Fitting a minibinder to the sheet edge of an NTF2 fold immunity protein

An exposed beta-sheet edge poses a double chemical problem: its backbone needs hydrogen-bond partners, while the greasy and charged side chains around it need neighbours of matching shape and polarity. Here that site belongs to the NTF2 fold immunity protein of a polymorphic toxin system from Hymenobacter, possibly a single domain of the full protein.

Target sequence: MRTKPGLQAVLLPDQATAVTVVEPLLFRIYGKDNIVRQRPYEAYLIDGFWYVSGTLPNGCDGGVFEIILNAKDSQVLQVTHGK

Starting minibinder, 63 residues: QPLQLKGYIVEFDENGNEKATEGNDPEKKYKIALKIGKSKYLKDKKIRKLFKRIAKELKKELQ

Here is the predicted structure of the unmutated complex.
């Protein structure tokens, strides 16, 4: 039995949705203060996939998060963080 | 045929509201696609191959 058609063709159609979905995951994995310090983020939609990363000011040591998602179904394909 | 590519700088104001500015740095897009295609953490080989092909196309646009 099919219960309901609830999903649109693309779950993450824009950067606002993609960022809203990834922040809670990143906060849980890497810590909220750590992730918020990496704002502003960069978000790239590439042929149906979102690449979202943090940034750091020039000259700062450390790594940033990087997360790759399938825009259609929000599947997380990779989550990494530099130092 | 053209790739679907969009890039954004995502800022937050003092109230926590998101503001995005479209970026259009072709070298950055190329480097991201290449990184995804070479990723040792992304297990799906078809997706890695896709991004290697995308990187080749983006490299042509830089020249």
């Amino acid at each position: 039995m099919r219960t309901k058609p609830g999903l649109q063709a693309v779950l993450l159609p824009d950067q606002a949705t993609a960022v809203t979905v990834v922040e809670p995951l990143l906060f849980r994995i890497y810590g909220k203060d750590n992730i918020v310090r990496q704002r502003p983020y960069e978000a790239y939609l590439i042929d149906g996939f979102w690449y979202v990363s943090g940034t750091l000011p020039n000259g700062c040591d450390g790594g940033v998060f990087e997360i790759i998602l399938n825009a259609k179904d929000s599947q997380v394909l990779q989550v990494t963080h530099g130092k | 045929q053209p790739l679907q590519l969009k890039g954004y700088i995502v800022e937050f104001d003092e109230n926590g509201n998101e503001k995005a500015t479209e970026g259009n740095d072709p070298e950055k897009k190329y480097k991201i696609a290449l990184k995804i295609g070479k990723s040792k953490y992304l297990k799906d080989k078809k997706i890695r191959k896709l991004f290697k092909r995308i990187a080749k196309e983006l490299k042509k646009e830089l020249q």

All structures and binding outcomes here come from a prediction model, not from measurement. Each variant mutates the template, meaning the best binder so far, and is compared with it. Mutations carry forward only when a variant becomes the new template.

What does p.Ile9Met + p.Lys35Phe + p.Phe51Trp do? Binder Ile9 touches target Pro40 and Glu42, Lys35 forms a salt bridge with target Glu66, and Phe51 rests on target Ile46 and Phe49.

Result: The variant ranks far worse. The new side chains keep the same neighbours, but the salt bridge disappears, and binder Ile32 and Ile47 lose target Ile46 and Phe49, respectively. Lost charge pairing and crowding by tryptophan may both contribute.

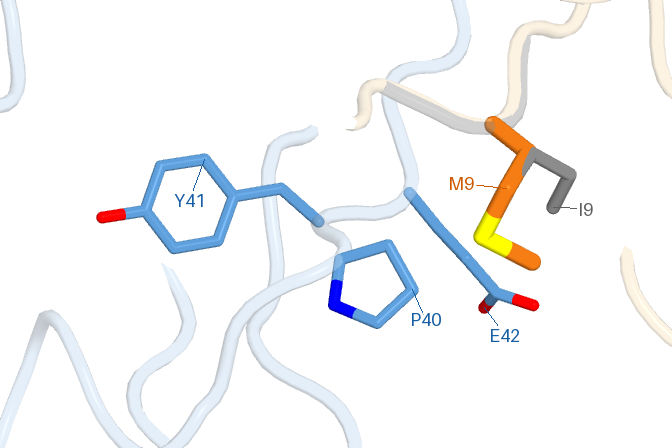
The p.Ile9Met site, with the old side chain gray, the new one orange, and target Pro40, Tyr41 and Glu42 blue. Each close-up shows one of several predicted models, with close polar atoms joined by dashes; the description keeps to bonds found in a majority of the models.

How does p.Glu18Tyr fare? Glu18, on the binder's second strand, lies against target Ala16.

Result: It ranks lower. Tyr18 reaches target Val19 and hydrogen-bonds to target Glu23, but leaves Ala16, while binder Val10 loses its packing against target Tyr41. The ring may disturb more than it adds.

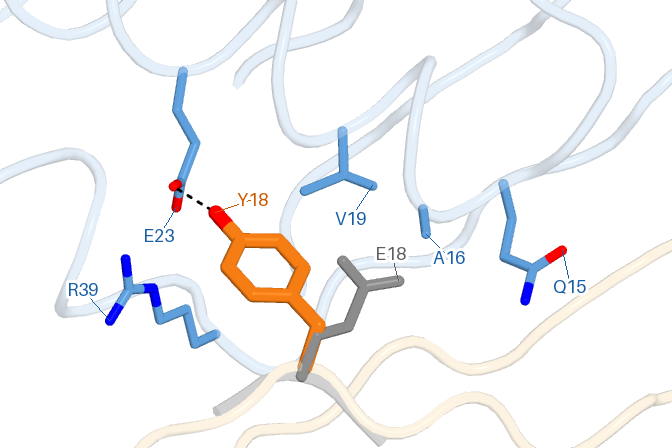
The p.Glu18Tyr site with target Ala16, Val19 and Glu23.

What follows from p.Leu5Met + p.Gly7Phe + p.Phe12Ile? Along the binder's first strand, Leu5 meets target Ile46, Gly7 grazes target Ala43 and Tyr44, and Phe12 contacts target Arg39 and Tyr41.

Result: The predicted effect is strongly negative, and the binder cannot be placed reliably. There may be no room for a ring at position 7, but no dependable contacts confirm this.

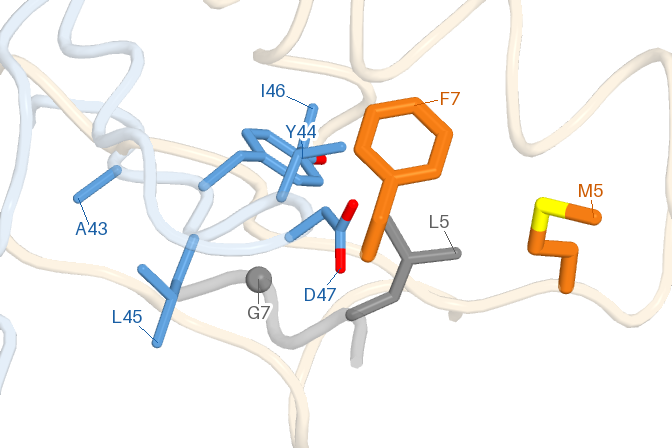
Mutations p.Gly7Phe + p.Leu5Met overlaid on the template's pose, beside target Ala43 through Asp47.

What happens with p.Ile47Val? Ile47, in the binder's second helix, touches target Phe49 and Leu77.

Result: The ranking is essentially unchanged, and the template stays. Valine keeps Phe49 and lets go of Leu77, suggesting that the latter contact is dispensable at this position.

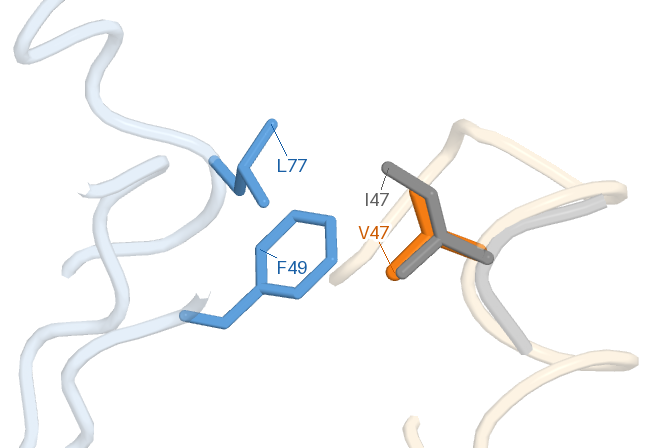
The p.Ile47Val site with target Phe49 and Leu77.

How does p.Gln4Val + p.Ser39Trp compare? Both sit in binder loops, where Gln4 shares a backbone hydrogen bond with target Asp47 and Ser39 hydrogen-bonds to target Gln78.

Result: It ranks far lower, with no trustworthy arrangement of the complex. Tryptophan may overfill the space of a small polar residue, though its effect cannot be separated from valine's.

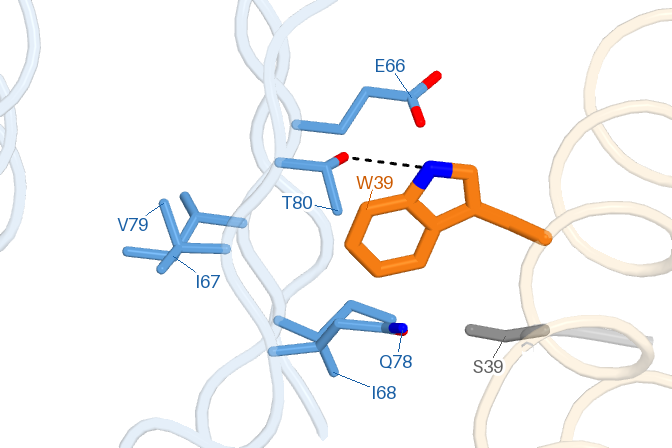
The p.Ser39Trp site with target Glu66, Ile68, Gln78 and Thr80.

What does p.Leu50Lys change? Leu50, in the binder's second helix, only brushes target Asp47 and Phe49.

Result: The modelled interface improves, and this variant becomes the template. Lys50 lies against both residues and forms a salt bridge with Asp47. Lysine probably suits the spot because its hydrocarbon stem can cover the ring while its charged tip meets the acid.

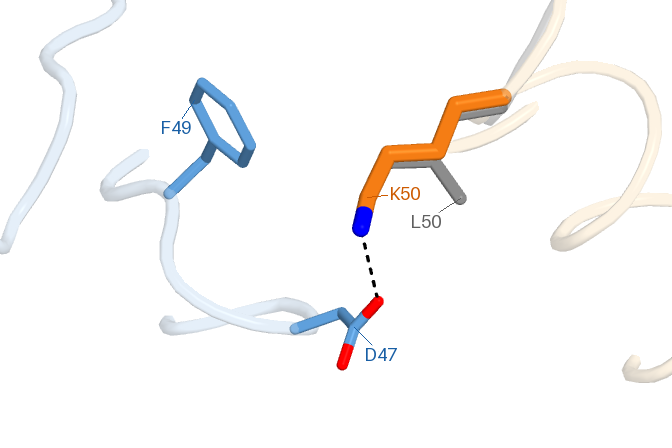
The p.Leu50Lys site with target Asp47 and Phe49.

Where does p.Leu5Phe + p.Ile9Val + p.Phe51Leu rank? Binder Leu5 touches target Ile46, Ile9 meets target Pro40 and Glu42, and Phe51 spans target Ile46 and Phe49.

Result: Far lower than the template. Phe5 keeps Ile46, but Val9 retains only Pro40 and Leu51 only Phe49. Other contacts shift too, with binder Ile36 leaving target Tyr51. The shorter side chains may loosen the packing, or the new ring may displace it.

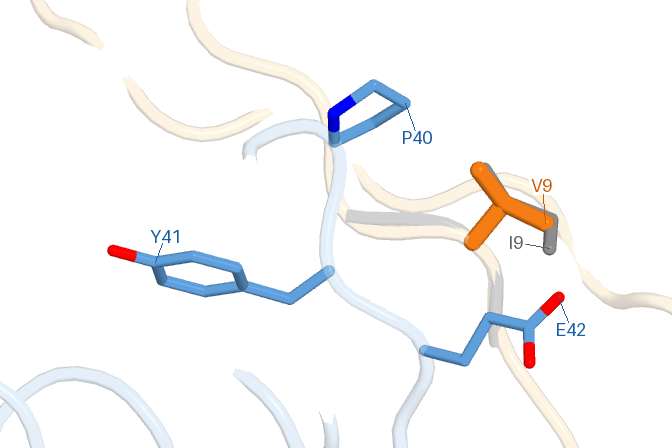
The p.Ile9Val site with target Pro40, Tyr41 and Glu42.

What comes of p.Glu11Asn + p.Ile36Tyr + p.Lys50Met? Binder Glu11 touches target Pro40, Ile36 contacts target Tyr51 and Ile68, and Lys50 pairs with target Asp47 beside Phe49.

Result: The predicted effect is about neutral, so the template stands. Asn11 and Tyr36 keep their partners, while Met50 holds Phe49 without the salt bridge. Gains elsewhere, such as binder Lys29 reaching target Ile46, may offset this and other losses.

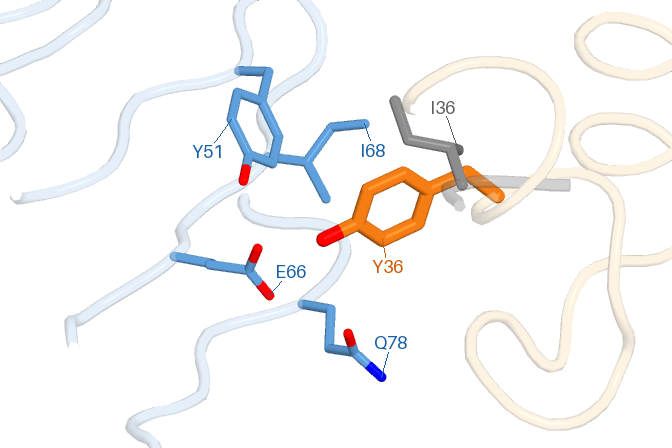
The p.Ile36Tyr site with target Tyr51, Glu66, Ile68 and Gln78.

What is the effect of p.Tyr8Phe + p.Ile47Asp? Binder Tyr8 leans on target Gln15 and Trp50 and pairs its backbone with target Ala43, while Ile47 touches target Phe49 and Leu77.

Result: The modelled interface deteriorates. Phe8 preserves tyrosine's contacts, whereas Asp47 of the binder scarcely reaches Phe49. A charge facing a greasy patch is the likelier cause, although neither mutation is tested alone.

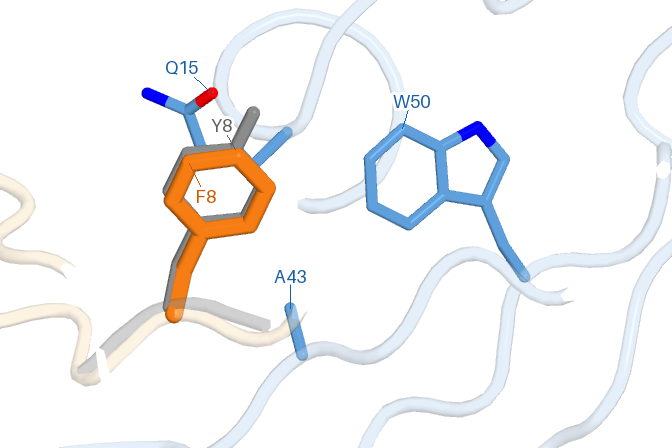
The p.Tyr8Phe site with target Gln15, Ala43 and Trp50.

How does p.Gln4Glu + p.Val10Ile + p.Glu18Gln fare? Binder Gln4 bonds to the backbone of target Asp47, Val10 pairs with target Tyr41 and touches target Val19, and Glu18 meets target Ala16.

Result: It ranks higher, and all three mutations enter the template. Glu4 adds contact with target Leu45, and Ile10 with target Gln15 and Ala43. Gln18 reaches Val19 and hydrogen-bonds to target Thr20 and the Ala16 backbone, while binder Phe12 gains target Glu23. Fuller packing and an amide able to donate hydrogen bonds plausibly share the credit.

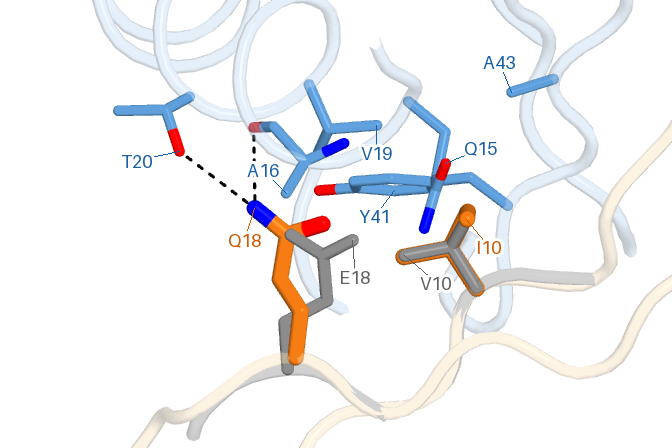
Mutations p.Val10Ile + p.Glu18Gln with target Gln15, Ala16, Val19, Thr20, Tyr41 and Ala43.

What does p.Ile32Trp + p.Ala33Val + p.Phe51Val do? In the binder's helices, Ile32 covers target Tyr44, Ile46 and Tyr51, Ala33 skims that Ile46, and Phe51 contacts target Ile46 and Phe49.

Result: The modelled interface deteriorates sharply. Trp32 keeps only Tyr44, and neither valine makes lasting contact with the target. The helices probably no longer match the hydrophobic face of the sheet.

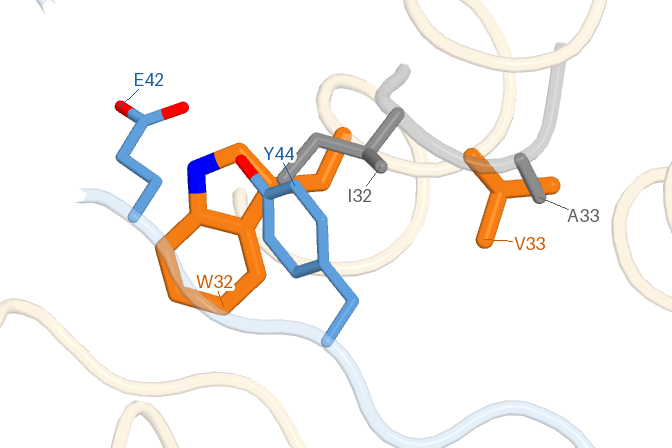
Mutations p.Ile32Trp + p.Ala33Val near target Glu42 and Tyr44, with the old binder overlaid on the new pose.

What happens with p.Ile10Tyr? Binder Ile10 sits among target Gln15, Val19, Tyr41 and Ala43.

Result: This variant ranks far worse. Tyr10 keeps the strand pairing and hydrogen-bonds to the Gln15 backbone, but loses Ala43. Binder Ile9 also leaves target Pro40, and Phe12 leaves target Glu23 and Tyr41. Despite some new contacts, the ring seems too large to fit without moving its neighbours.

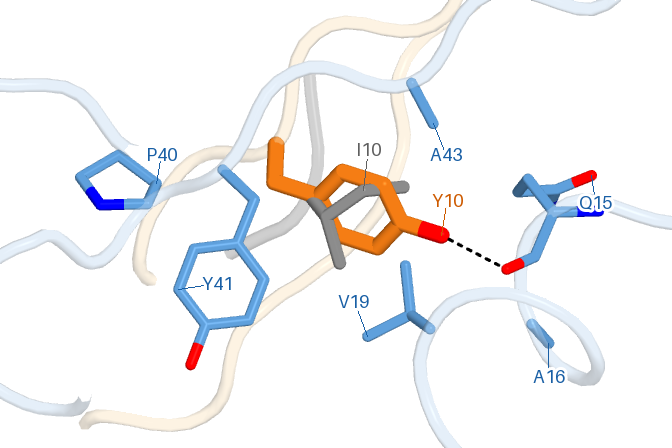
The p.Ile10Tyr site with target Gln15, Val19, Pro40, Tyr41 and Ala43.

How does p.Gln18Trp + p.Ala20Asn + p.Leu42Met compare? Binder Gln18 hydrogen-bonds to target Ala16 and Thr20, Ala20 touches target Gln15, and loop residue Leu42 meets target Leu77.

Result: The predicted effect is large and negative. Trp18 lies against Gln15 and Ala16 without those hydrogen bonds, and Asn20 has no stable partner, though Met42 adds target Ile68. A poorer fit against the target helix is the likely cost.

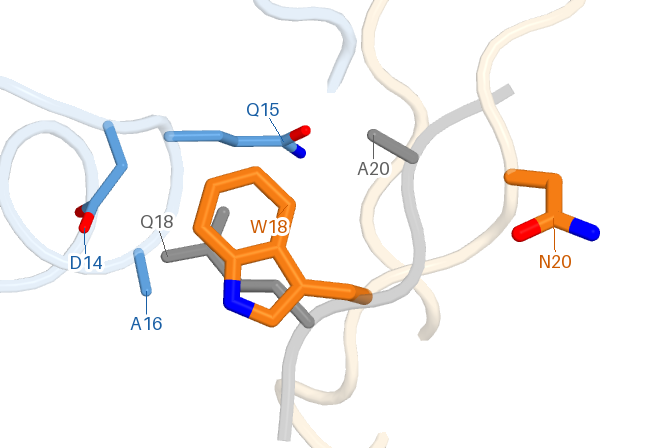
Mutations p.Gln18Trp + p.Ala20Asn near target Asp14, Gln15 and Ala16, with the old binder overlaid on the new pose.

What follows from p.Tyr8Asn + p.Lys28Ile? Binder Tyr8 contacts target Gln15 and Trp50, while Lys28, in the first helix, touches target Tyr44 and forms a salt bridge with target Glu42.

Result: It ranks much lower. Asn8 keeps its backbone bond but loses Trp50, and Ile28 keeps Tyr44 but cannot pair with the acid. Either loss could explain the drop.

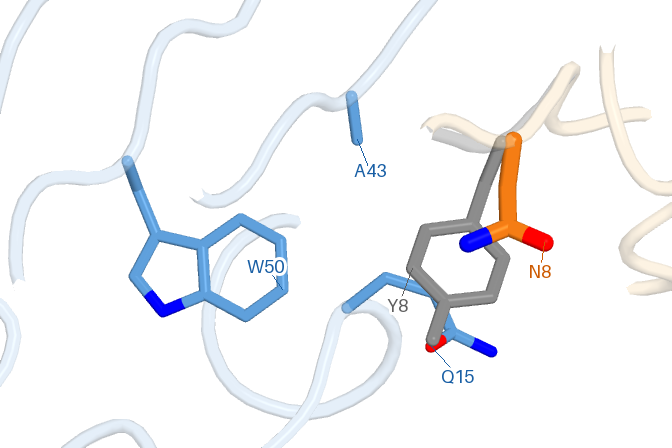
The p.Tyr8Asn site with target Gln15, Ala43 and Trp50.

What does p.Glu4Met change? Binder Glu4 rests against target Leu45 and bonds to the backbone of target Asp47.

Result: The predicted effect is negative. Met4 retains the backbone bond but not the Leu45 contact, suggesting that the glutamate side chain contributes. The contacts do not reveal why it sits better there.

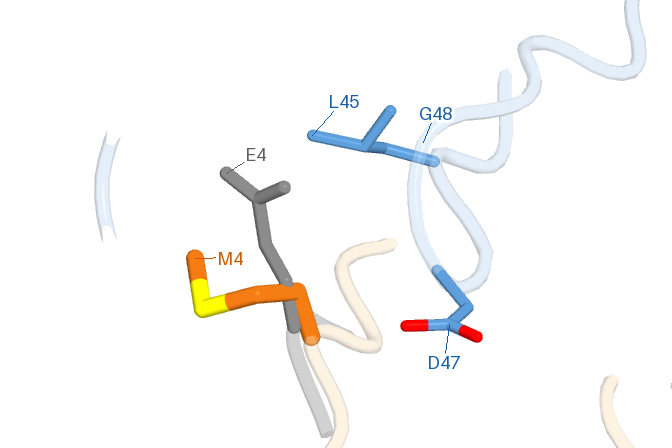
The p.Glu4Met site with target Leu45, Asp47 and Gly48.

Where does p.Lys6Leu + p.Tyr8Asn + p.Lys28Met rank? Binder Lys6 pairs its backbone with target Leu45, Tyr8 touches target Gln15 and Trp50, and Lys28 engages target Glu42 and Tyr44.

Result: Far worse than the template. The backbone bonds survive and Met28 keeps Tyr44, but the packing at position 8 and the Glu42 salt bridge vanish. Strand pairing apparently cannot make up for missing side-chain contacts.

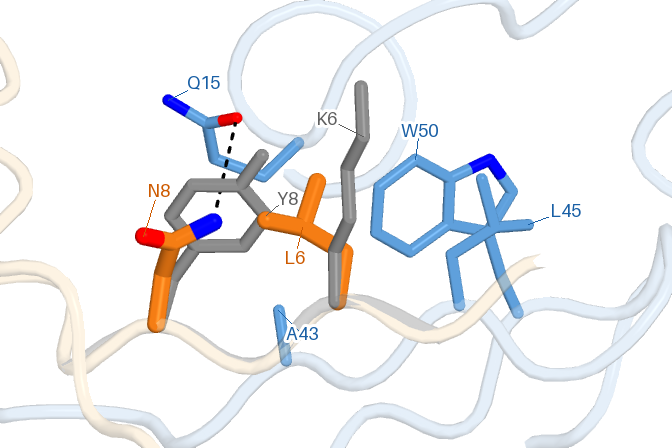
Mutations p.Tyr8Asn + p.Lys6Leu with target Gln15, Ala43, Leu45 and Trp50.

What does p.Ile47Val do in the present template? Binder Ile47 still touches target Phe49 and Leu77.

Result: The variant ranks about level and is not carried forward. Valine again holds only Phe49, so a smaller hydrophobic residue appears sufficient.

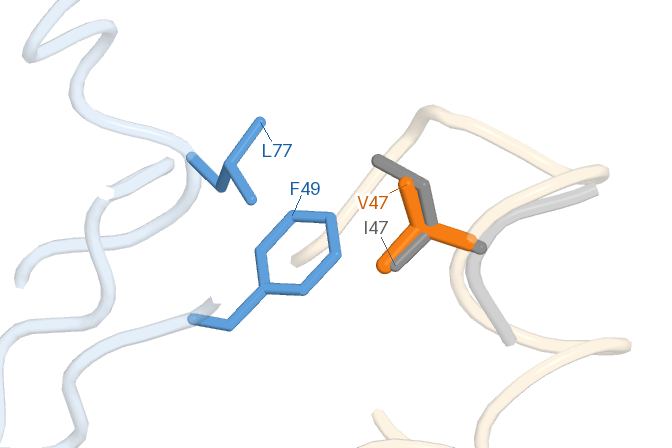
Mutation p.Ile47Val beside target Phe49 and Leu77.

What comes of p.Gly23Asn + p.Lys29Phe? Gly23, in a binder loop, has no consistent target partner, and Lys29, in the first helix, touches target Tyr44.

Result: It ranks better and becomes the template. Asn23 hydrogen-bonds to Tyr44, Phe29 covers target Tyr44 and Ile46, and binder Lys6 settles against target Leu45. Tyrosine offers both a polar group and a ring, so either mutation, or both, may be helping.

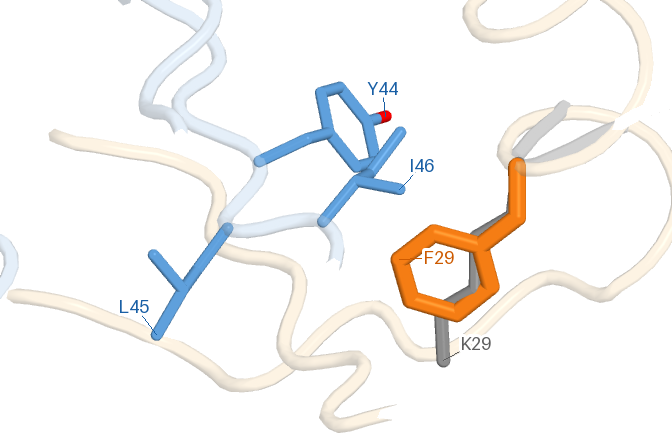
The p.Lys29Phe site with target Tyr44, Leu45 and Ile46.

The best design overall carries p.Gln4Glu + p.Val10Ile + p.Glu18Gln + p.Gly23Asn + p.Lys29Phe + p.Leu50Lys. It ranks far higher than the starting binder, and its interface is predicted with confidence.

Final sequence: QPLELKGYIIEFDENGNQKATENNDPEKFYKIALKIGKSKYLKDKKIRKKFKRIAKELKKELQ

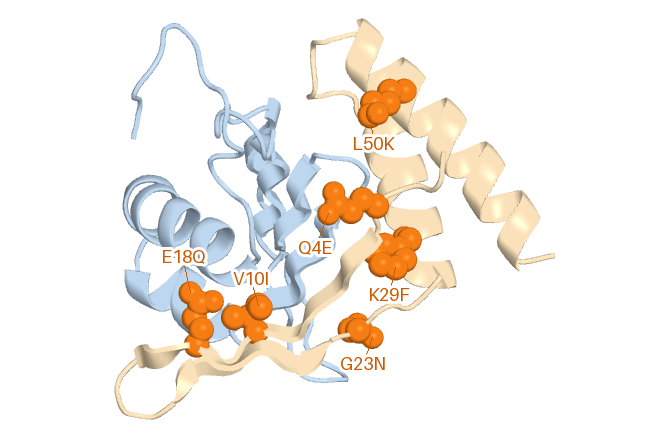
The whole final complex, with the target pale blue, the binder pale orange, and side chains that differ from the start as orange spheres.

What does this target want from a binder? The predictions favor a strand whose positions 4, 6, 8 and 10 pair with the backbones of target Asp47, Leu45, Ala43 and Tyr41. Along it, they favor glutamate over methionine at 4, an aromatic ring at 8 against target Trp50, and a branched aliphatic residue such as isoleucine at 10. Glutamine at 18 supplies hydrogen bonds to the target helix.

Over the sheet face formed by target Tyr44, Ile46, Phe49 and Tyr51, they favor closely fitted hydrophobic residues: binder Phe29, Ile32 and Phe51, with isoleucine or valine at 47. Around these, binder lysines 28, 35 and 50 meet target Glu42, Glu66 and Asp47, though the last pairing is lost in one neutral variant. Binder Asn23 and Ser39 hydrogen-bond to target Tyr44 and Gln78.

The predictions most directly disfavor tyrosine at 10 or 18. With less certainty, because the mutations come in groups, they also disfavor large rings at 7, 32 or 39, an acid at 47, asparagine at 8, resizing Phe51, and hydrophobic replacements for lysines 28 and 35.